Mutating a minibinder against a PAAR repeat-containing protein

The target is a PAAR repeat-containing protein from Burkholderiales, or possibly one domain of it. The site is mostly loops, together with strand residues that include some near both ends of the chain.

Target sequence: MKRFDIVKGDTTTAGGVVQGGASGDLLHGREQAYENDPVLCPACGSVGVIKCEGPRHSMTGPDAREAALSDDLCICKCSPPPKLIASQSTSYTLT

Starting minibinder, 66 residues: QNGYIEYEFEYPKGKAKMSFPAKKLSKKQQIFVEKEIEKLAKLAKKGKLSAIEVKNKIHKLVEKLQ

In silico complex, binder last:
């Protein structure tokens, strides 16, 4: 089973937009997203943070934060938390 | 505990720790993957591959072998 890498500009199931933030690896010119990166969530009007969850083979970045994958959570004021949606299917982690 | 390969890659800007599935690999295939990891680790240390590129190359290799 594959889970796909999340980059800055990717969206959530509630129309949120991953902001990225700190330095990290680029995926085709866009910043790879990591746990605790901010997500603007228009549905609830808050800034959420990425929470990595579910089965994965881990990848951590330079400051030991877990790389975000599709279906990870946006922890914002929404209940239940929205899920991250990848905009590509060529970069992935096997689960 | 024998279901994955774990490796810490060094890059000019820091380190990335990665885990790869190994449960469905034969011992010979696992040795092959570990050797490929070491080749990629040398390139990463020189700054020639990003962490995401190394991760993708290894996951695609494992997927192909399974």
């Amino acid at each position: 089973m594959k889970r796909f890498d999340i980059v800055k500009g990717d969206t959530t199931t509630a129309g949120g937009v991953v902001q990225g933030g700190a330095s990290g690896d680029l995926l085709h010119g866009r910043e790879q997203a990591y746990e605790n990166d901010p997500v603007l969530c228009p549905a609830c009007g808050s800034v959420g943070v990425i929470k990595c969850e579910g089965p994965r083979h881990s990848m951590t970045g330079p400051d030991a934060r877990e790389a975000a994958l599709s279906d990870d959570l946006c922890i914002c004021k929404c209940s239940p938390p929205p899920k991250l949606i990848a905009s590509q299917s060529t970069s992935y982690t096997l689960t | 505990q024998n279901g994955y390969i774990e490796y810490e890659f060094e890059y000019p800007k820091g380190k990335a720790k990665m885990s790869f599935p190994a449960k469905k690999l034969s011992k010979k295939q696992q040795i092959f993957v570990e050797k490929e990891i070491e080749k990629l680790a040398k390139l990463a240390k020189k700054g020639k591959l990003s962490a995401i590129e190394v991760k993708n190359k290894i996951h695609k290799l494992v997927e192909k072998l399974q």

The binder's second strand pairs with the backbone of target Ser58 and Thr60, while its second helix lies against target Ser91 through Leu94 and reaches Lys2, Asp5 and Asp25. All structures and binding effects here are computed, not measured. Each mutant is built on the current lead, meaning the best design so far, and compared with it.

The first mutation is Tyr11Phe, at a first-strand position with no lasting target contact. The predicted binding outlook is positive, and this becomes the current lead. Phe11 makes no lasting contact either, so the interface does not explain the gain.

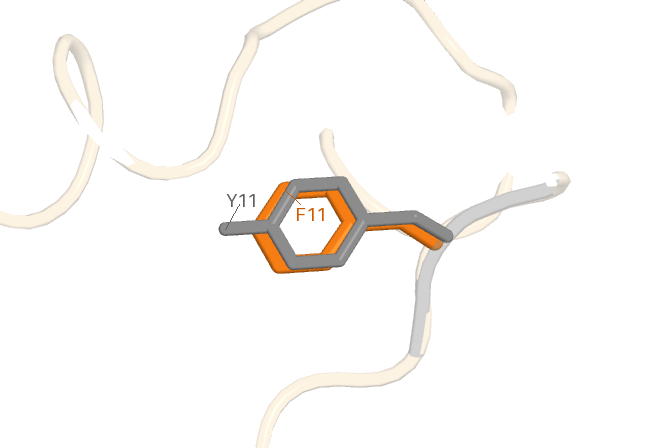
Tyr11Phe, with the old side chain gray and the new one orange; target residues, blue in close-ups, are too distant to appear. Each close-up shows one of several predicted models, with close polar atoms joined by dashes; a bond that most other predictions lack is treated as absent in the text.

Lys17Tyr/Pro21Asn/Lys60Trp changes three contacting residues. Lys17 hydrogen-bonds through its backbone to target Thr60, Pro21 rests against target His57 and Leu94, and Lys60 touches target Thr90 and Tyr92. Against the current lead, the mutant sharply lowers predicted affinity. No reliable bound arrangement emerges, and the damage cannot be assigned to one mutation.

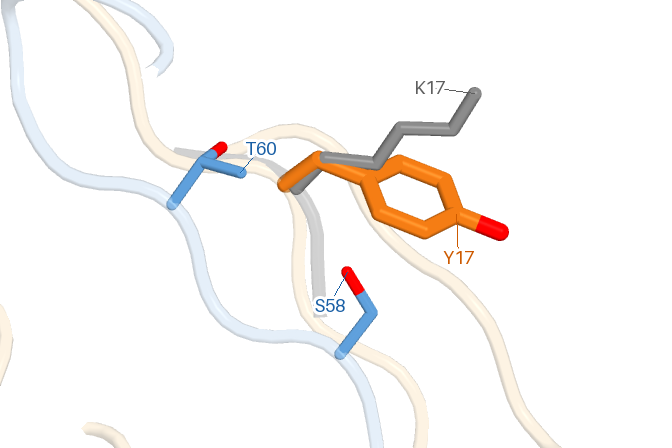
Lys17Tyr beside target Ser58 and Thr60.

His59Ala shortens a second-helix residue that lies against target Thr93 and Leu94 and hydrogen-bonds to the Leu94 backbone. What this does to modelled binding is weaken it greatly. Alanine keeps none of those contacts, and binder Pro21 also loses target Leu94, suggesting that the histidine helps hold the target's terminal strand in place.

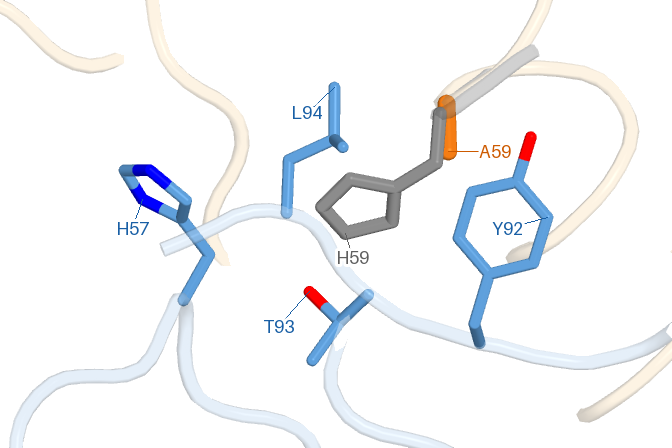
His59Ala with target His57, Tyr92, Thr93 and Leu94.

Phe20Leu alters a second-strand residue that only grazes target His57. Carrying it, the modelled complex appears much less stable than the current lead. Leucine grazes the same histidine, while binder Asn56 loses its hydrogen bond to the target Tyr92 backbone. The effect may be indirect, through the binder's own packing.

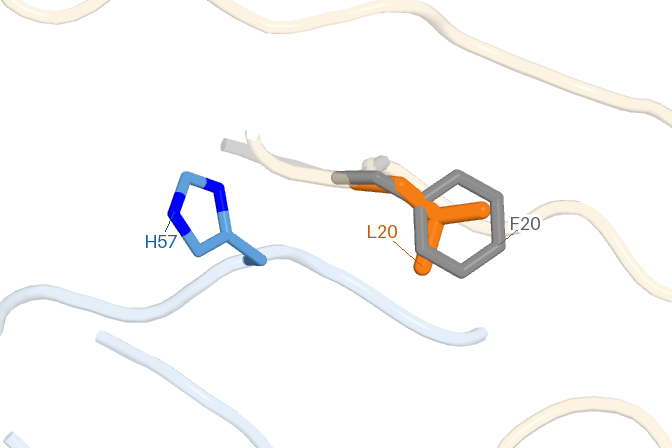
Phe20Leu near target His57.

In Ala16Gln/Glu34Leu/Lys64Glu, the second-strand alanine starts out just brushing target Thr60, and the two helical residues have no persistent target contact. The computed outlook for binding is favorable, so all three mutations are carried forward. Gln16 hydrogen-bonds to the target Thr60 backbone and lies against Gly61 and Pro62. A longer polar side chain reaching that loop is a plausible cause, though this mutant does not isolate it.

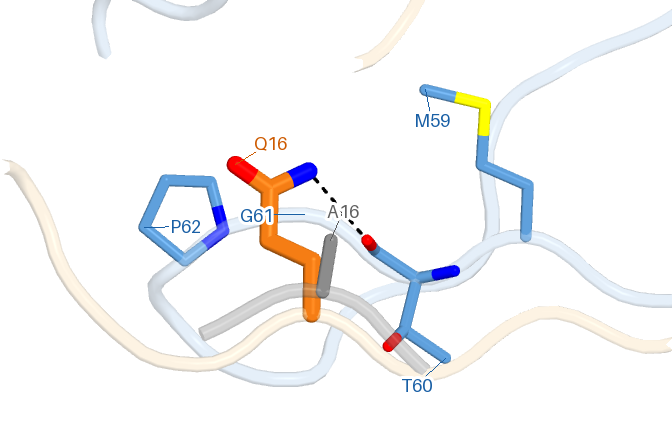
Ala16Gln alongside target Met59, Thr60, Gly61 and Pro62.

Pro21Ala removes the second-strand ring that sits against target His57 and Leu94. Relative to the current lead, it reduces expected affinity. Alanine still touches His57 but no longer reaches Leu94, so a small hydrophobic contact is probably part of the cost.

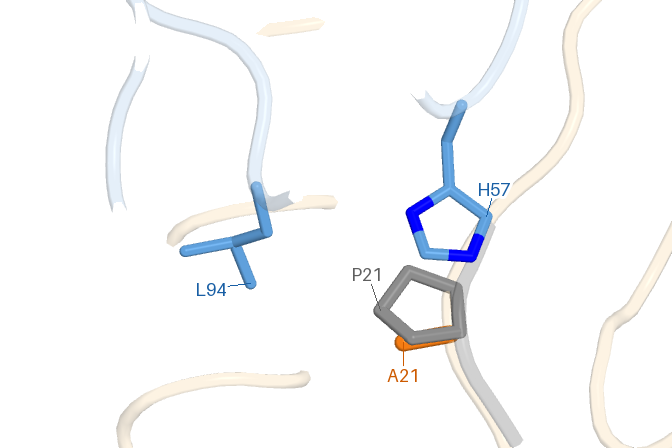
Pro21Ala with target His57 and Leu94.

Pro21Ile puts a branched side chain at that same contact with target His57 and Leu94. Its predicted effect is to weaken binding severely. The binder cannot be placed with confidence, which hints that hydrophobicity is no substitute for proline's compact shape or constrained backbone.

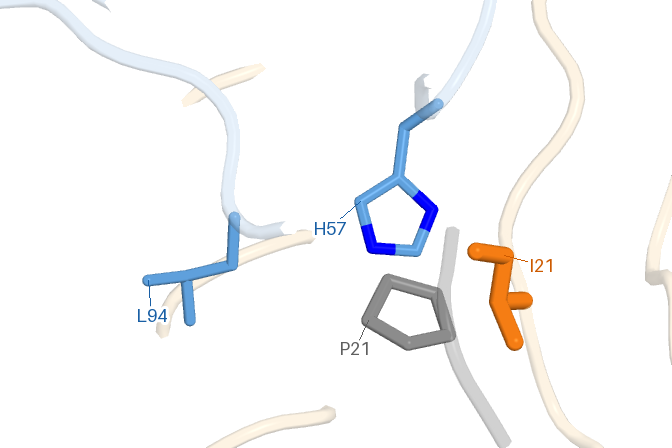
Pro21Ile with target His57 and Leu94.

Pro12Lys changes a loop residue that has no regular contact with the target. With it, the predicted complex looks more stable, and it becomes the current lead. Lys12 makes no regular contact itself, but neighboring Lys13 gains a hydrogen bond to the target Gly24 backbone. Removing the proline may let the loop settle closer.

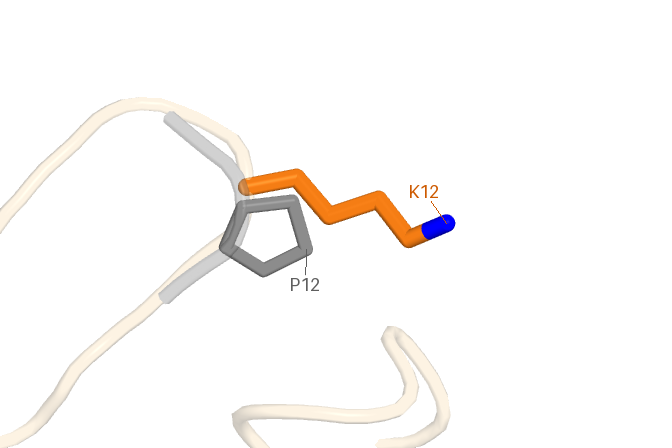
Pro12Lys, with no target residue near enough to draw.

Phe11Tyr/Gln16Ala/Phe20Ile combines two reversions with a change at the phenylalanine bordering target His57. Phe11 has no steady partner, while Gln16 engages target Thr60 through Pro62. The predicted binding outlook is strongly negative. Binder Tyr11 and Lys12 pick up target Asp25, but Lys13 loses its salt bridge there and Ala16 only skims the target. Those losses and the change at position 20 could all contribute.

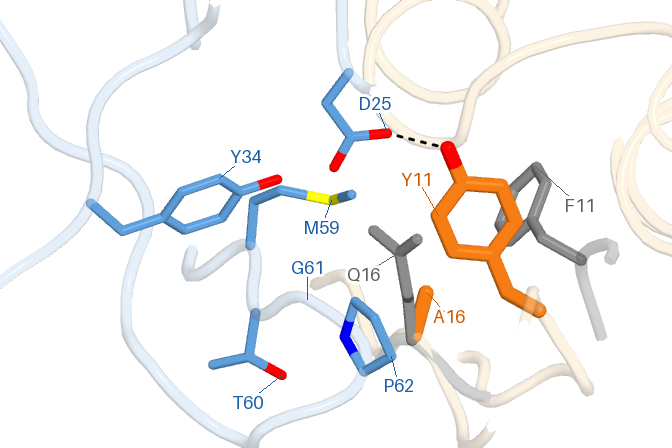
Gln16Ala and Phe11Tyr with target Asp25, Tyr34 and Met59 through Pro62.

Phe20Asp introduces a charge where the ring lightly touches target His57. With the current lead as the baseline, computed affinity falls. The His57 contact stays marginal, and binder Pro21 loses target Leu94, perhaps because the strand shifts. The contacts do not explain why aspartate costs less than leucine did.

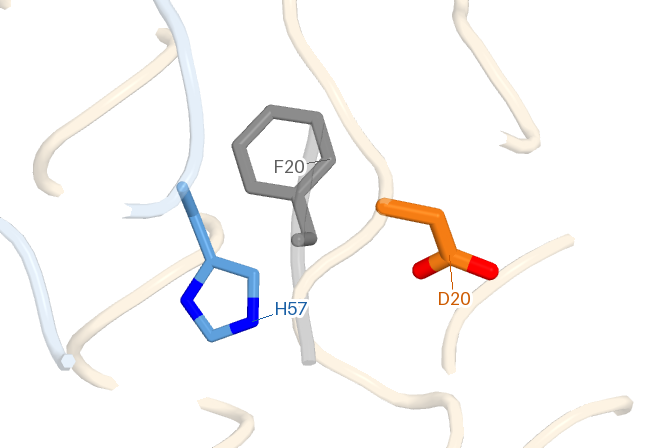
Phe20Asp near target His57.

Pro21Leu places a larger hydrophobic residue where proline meets target His57 and Leu94. What it does to predicted binding is weaken it substantially. Leucine touches His57 and adds a backbone hydrogen bond to it, yet misses Leu94. As with alanine and isoleucine, the likely problem is losing proline's particular geometry.

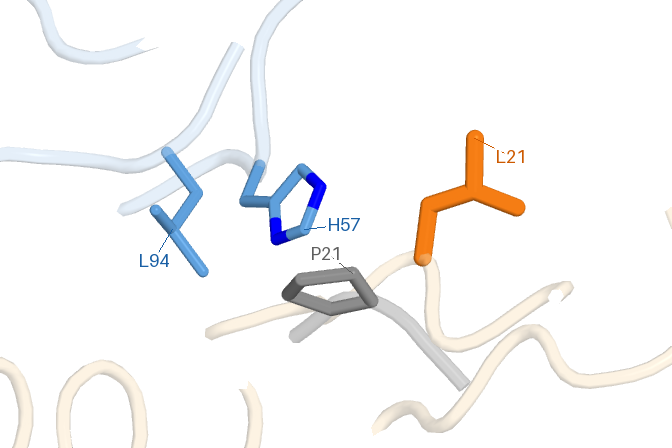
Pro21Leu with target His57 and Leu94.

Ser19Tyr/Phe20Thr/Glu63Gln replaces the serine paired with target Ser58, the phenylalanine next to target His57, and a second-helix glutamate that forms a salt bridge with target Lys2 and contacts Tyr92 and Leu94. Carrying these, the modelled complex appears far less stable. There is no trustworthy pose from which to separate their effects.

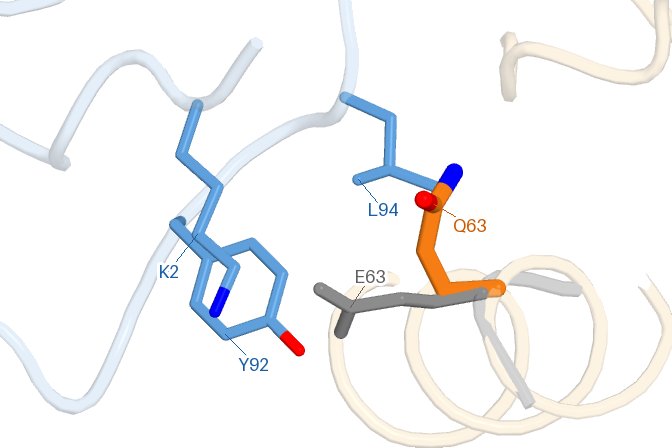
Glu63Gln laid onto the earlier design's pose, with target Lys2, Tyr92 and Leu94.

Tyr4Trp/Gln16Met/Lys55Tyr alters a glancing contact with target His57, the glutamine on the target's Thr60 loop, and a second-helix lysine that pairs with target Asp5 and touches Met59 and Tyr92. The computed outlook is very poor, and no dependable pose results. Tyrosine cannot supply the lysine's salt bridge, which is one possible cause among the three changes.

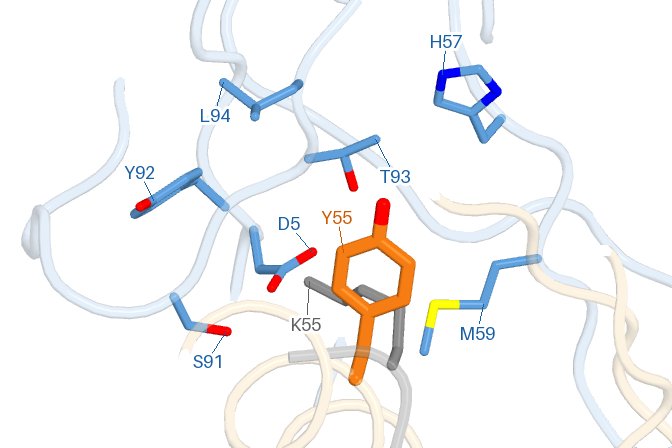
Lys55Tyr with target Asp5, His57, Met59 and Ser91 through Leu94.

Next is Ala51Leu/Ile52Tyr/Gln66Val. Early in the second helix, the Ala51 backbone hydrogen-bonds to target Asp25 and Ile52 rests on target Asp5 and Leu27, while terminal Gln66 hardly reaches target Leu94. Compared with the current lead, predicted affinity drops steeply. Leu51 touches target Asp25 and Met59 but loses the hydrogen bond, Tyr52 adds target Leu26 and Gln32, and Val66 has no steady contact. Binder Lys17 also loses a hydrogen bond to target Thr60, so the extra bulk may disturb how the binder sits.

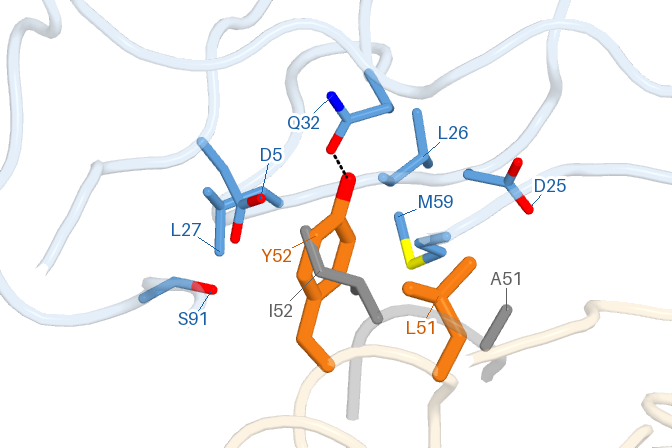
Ile52Tyr and Ala51Leu with target Asp5, Asp25, Leu26, Leu27, Gln32 and Met59.

Phe20Tyr adds a hydroxyl to the ring that skims target His57. Its modelled effect is to weaken binding greatly. The contacts are unchanged and offer no explanation, although a role for phenylalanine in the binder's own fold would fit every substitution tried here.

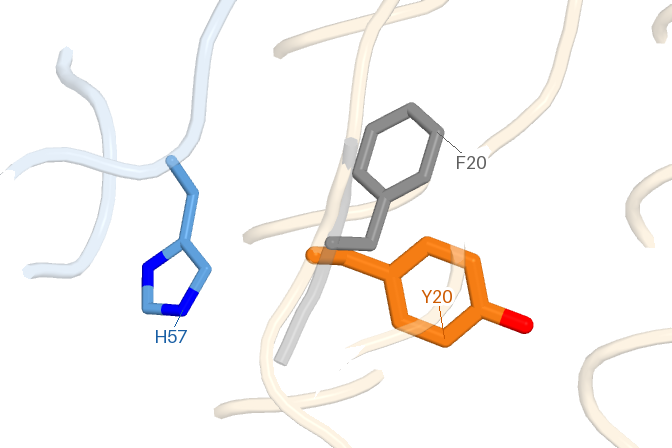
Phe20Tyr near target His57.

Ala51Gly/His59Met/Glu63Lys changes the helix residues that contact, respectively, target Asp25, target Thr93 and Leu94, and target Lys2, Tyr92 and Leu94. With these mutations, the computed complex appears less stable than the current lead. Gly51 loses the Asp25 hydrogen bond, and the binder's new methionine covers target Tyr92 through Leu94 without histidine's hydrogen bond. Lys63 sits close to target Lys2, so charge repulsion may add to the loss.

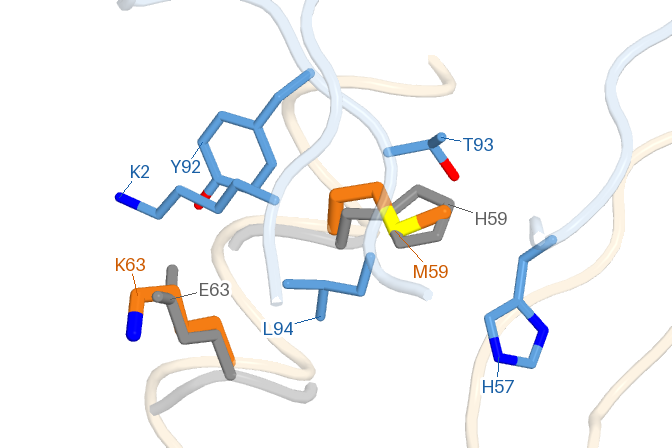
His59Met and Glu63Lys with target Lys2, His57 and Tyr92 through Leu94.

Glu63Tyr changes only the glutamate that pairs with target Lys2 and hydrogen-bonds to target Tyr92. The predicted outlook for binding is strongly negative. Tyrosine lies against target Leu94 and bonds to its backbone, but gives up both Lys2 and Tyr92. That new bond seems a poor replacement for the carboxylate's interactions.

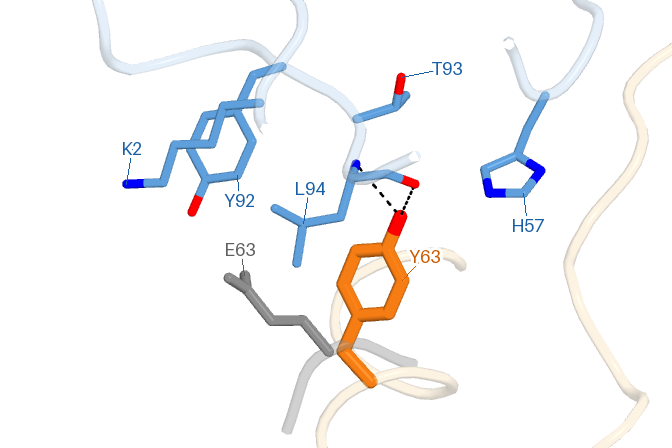
Glu63Tyr with target Lys2, His57 and Tyr92 through Leu94.

Gln16Tyr/Lys17Asn/Lys55His replaces two strand residues bonded to target Thr60 and the lysine paired with target Asp5. Taking the current lead as the baseline, it lowers expected affinity by a wide margin. Tyr16 touches more of the target but loses its hydrogen bond, and Asn17 keeps the backbone pairing. His55 retains only target Met59, so losing Asp5 and Tyr92 there is a plausible, though not isolated, cause.

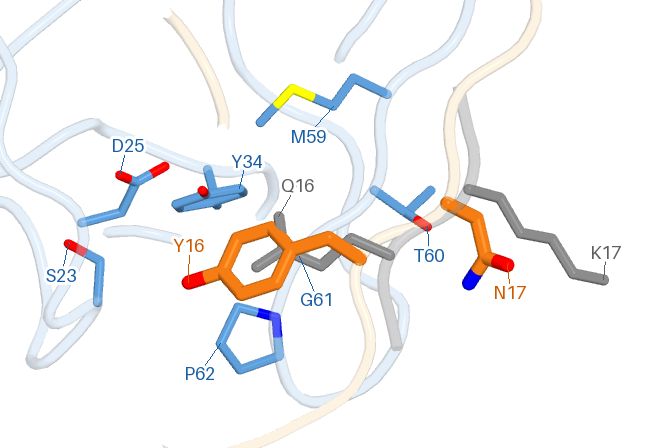
Gln16Tyr and Lys17Asn with target Ser23, Asp25, Tyr34 and Met59 through Pro62.

Glu63Arg reverses the charge facing target Lys2, Tyr92 and Leu94. What this does to computed binding is weaken it markedly. Arginine keeps only Leu94, and binder Lys55 loses its bond to the target Tyr92 backbone. Together with the other substitutions here, this suggests that the position needs its negative charge.

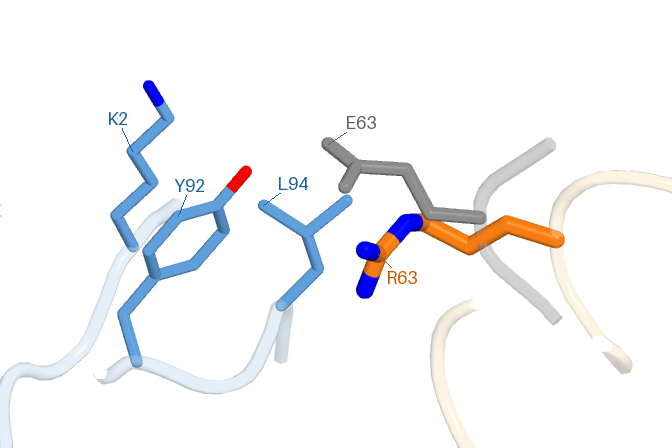
Glu63Arg with target Lys2, Tyr92 and Leu94.

The best design overall is Tyr11Phe/Pro12Lys/Ala16Gln/Glu34Leu/Lys64Glu. It is predicted to bind far better than the starting design, with a confidently modelled interface.

Final sequence: QNGYIEYEFEFKKGKQKMSFPAKKLSKKQQIFVLKEIEKLAKLAKKGKLSAIEVKNKIHKLVEELQ

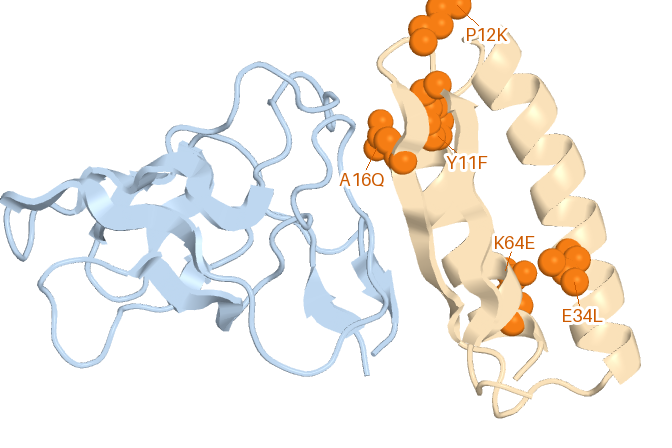
The whole final complex, with the target pale blue, the binder pale orange and side chains that differ from the start as orange spheres.

For this target, the predictions favor a binder strand whose positions 17 and 19 pair with target Thr60 and Ser58, flanked by a glutamine at 16 that bonds to the target loop and a proline at 21 against target His57 and Leu94. On the helix, they favor histidine at 59 against target Thr93 and Leu94, and glutamate at 63 facing target Lys2 and Tyr92. Lysine at 55 opposite target Asp5 also looks valuable, although the evidence for it, as for position 16, comes only from combined mutations.

Away from the main contacts, the predictions prefer phenylalanine at binder positions 11 and 20, and lysine over proline at 12, beside the Lys13 that reaches target Gly24 and Asp25. They argue against replacing binder Phe20 or Pro21, trimming His59, removing the negative charge at 63 and, more tentatively, adding bulk at 51 and 52 together.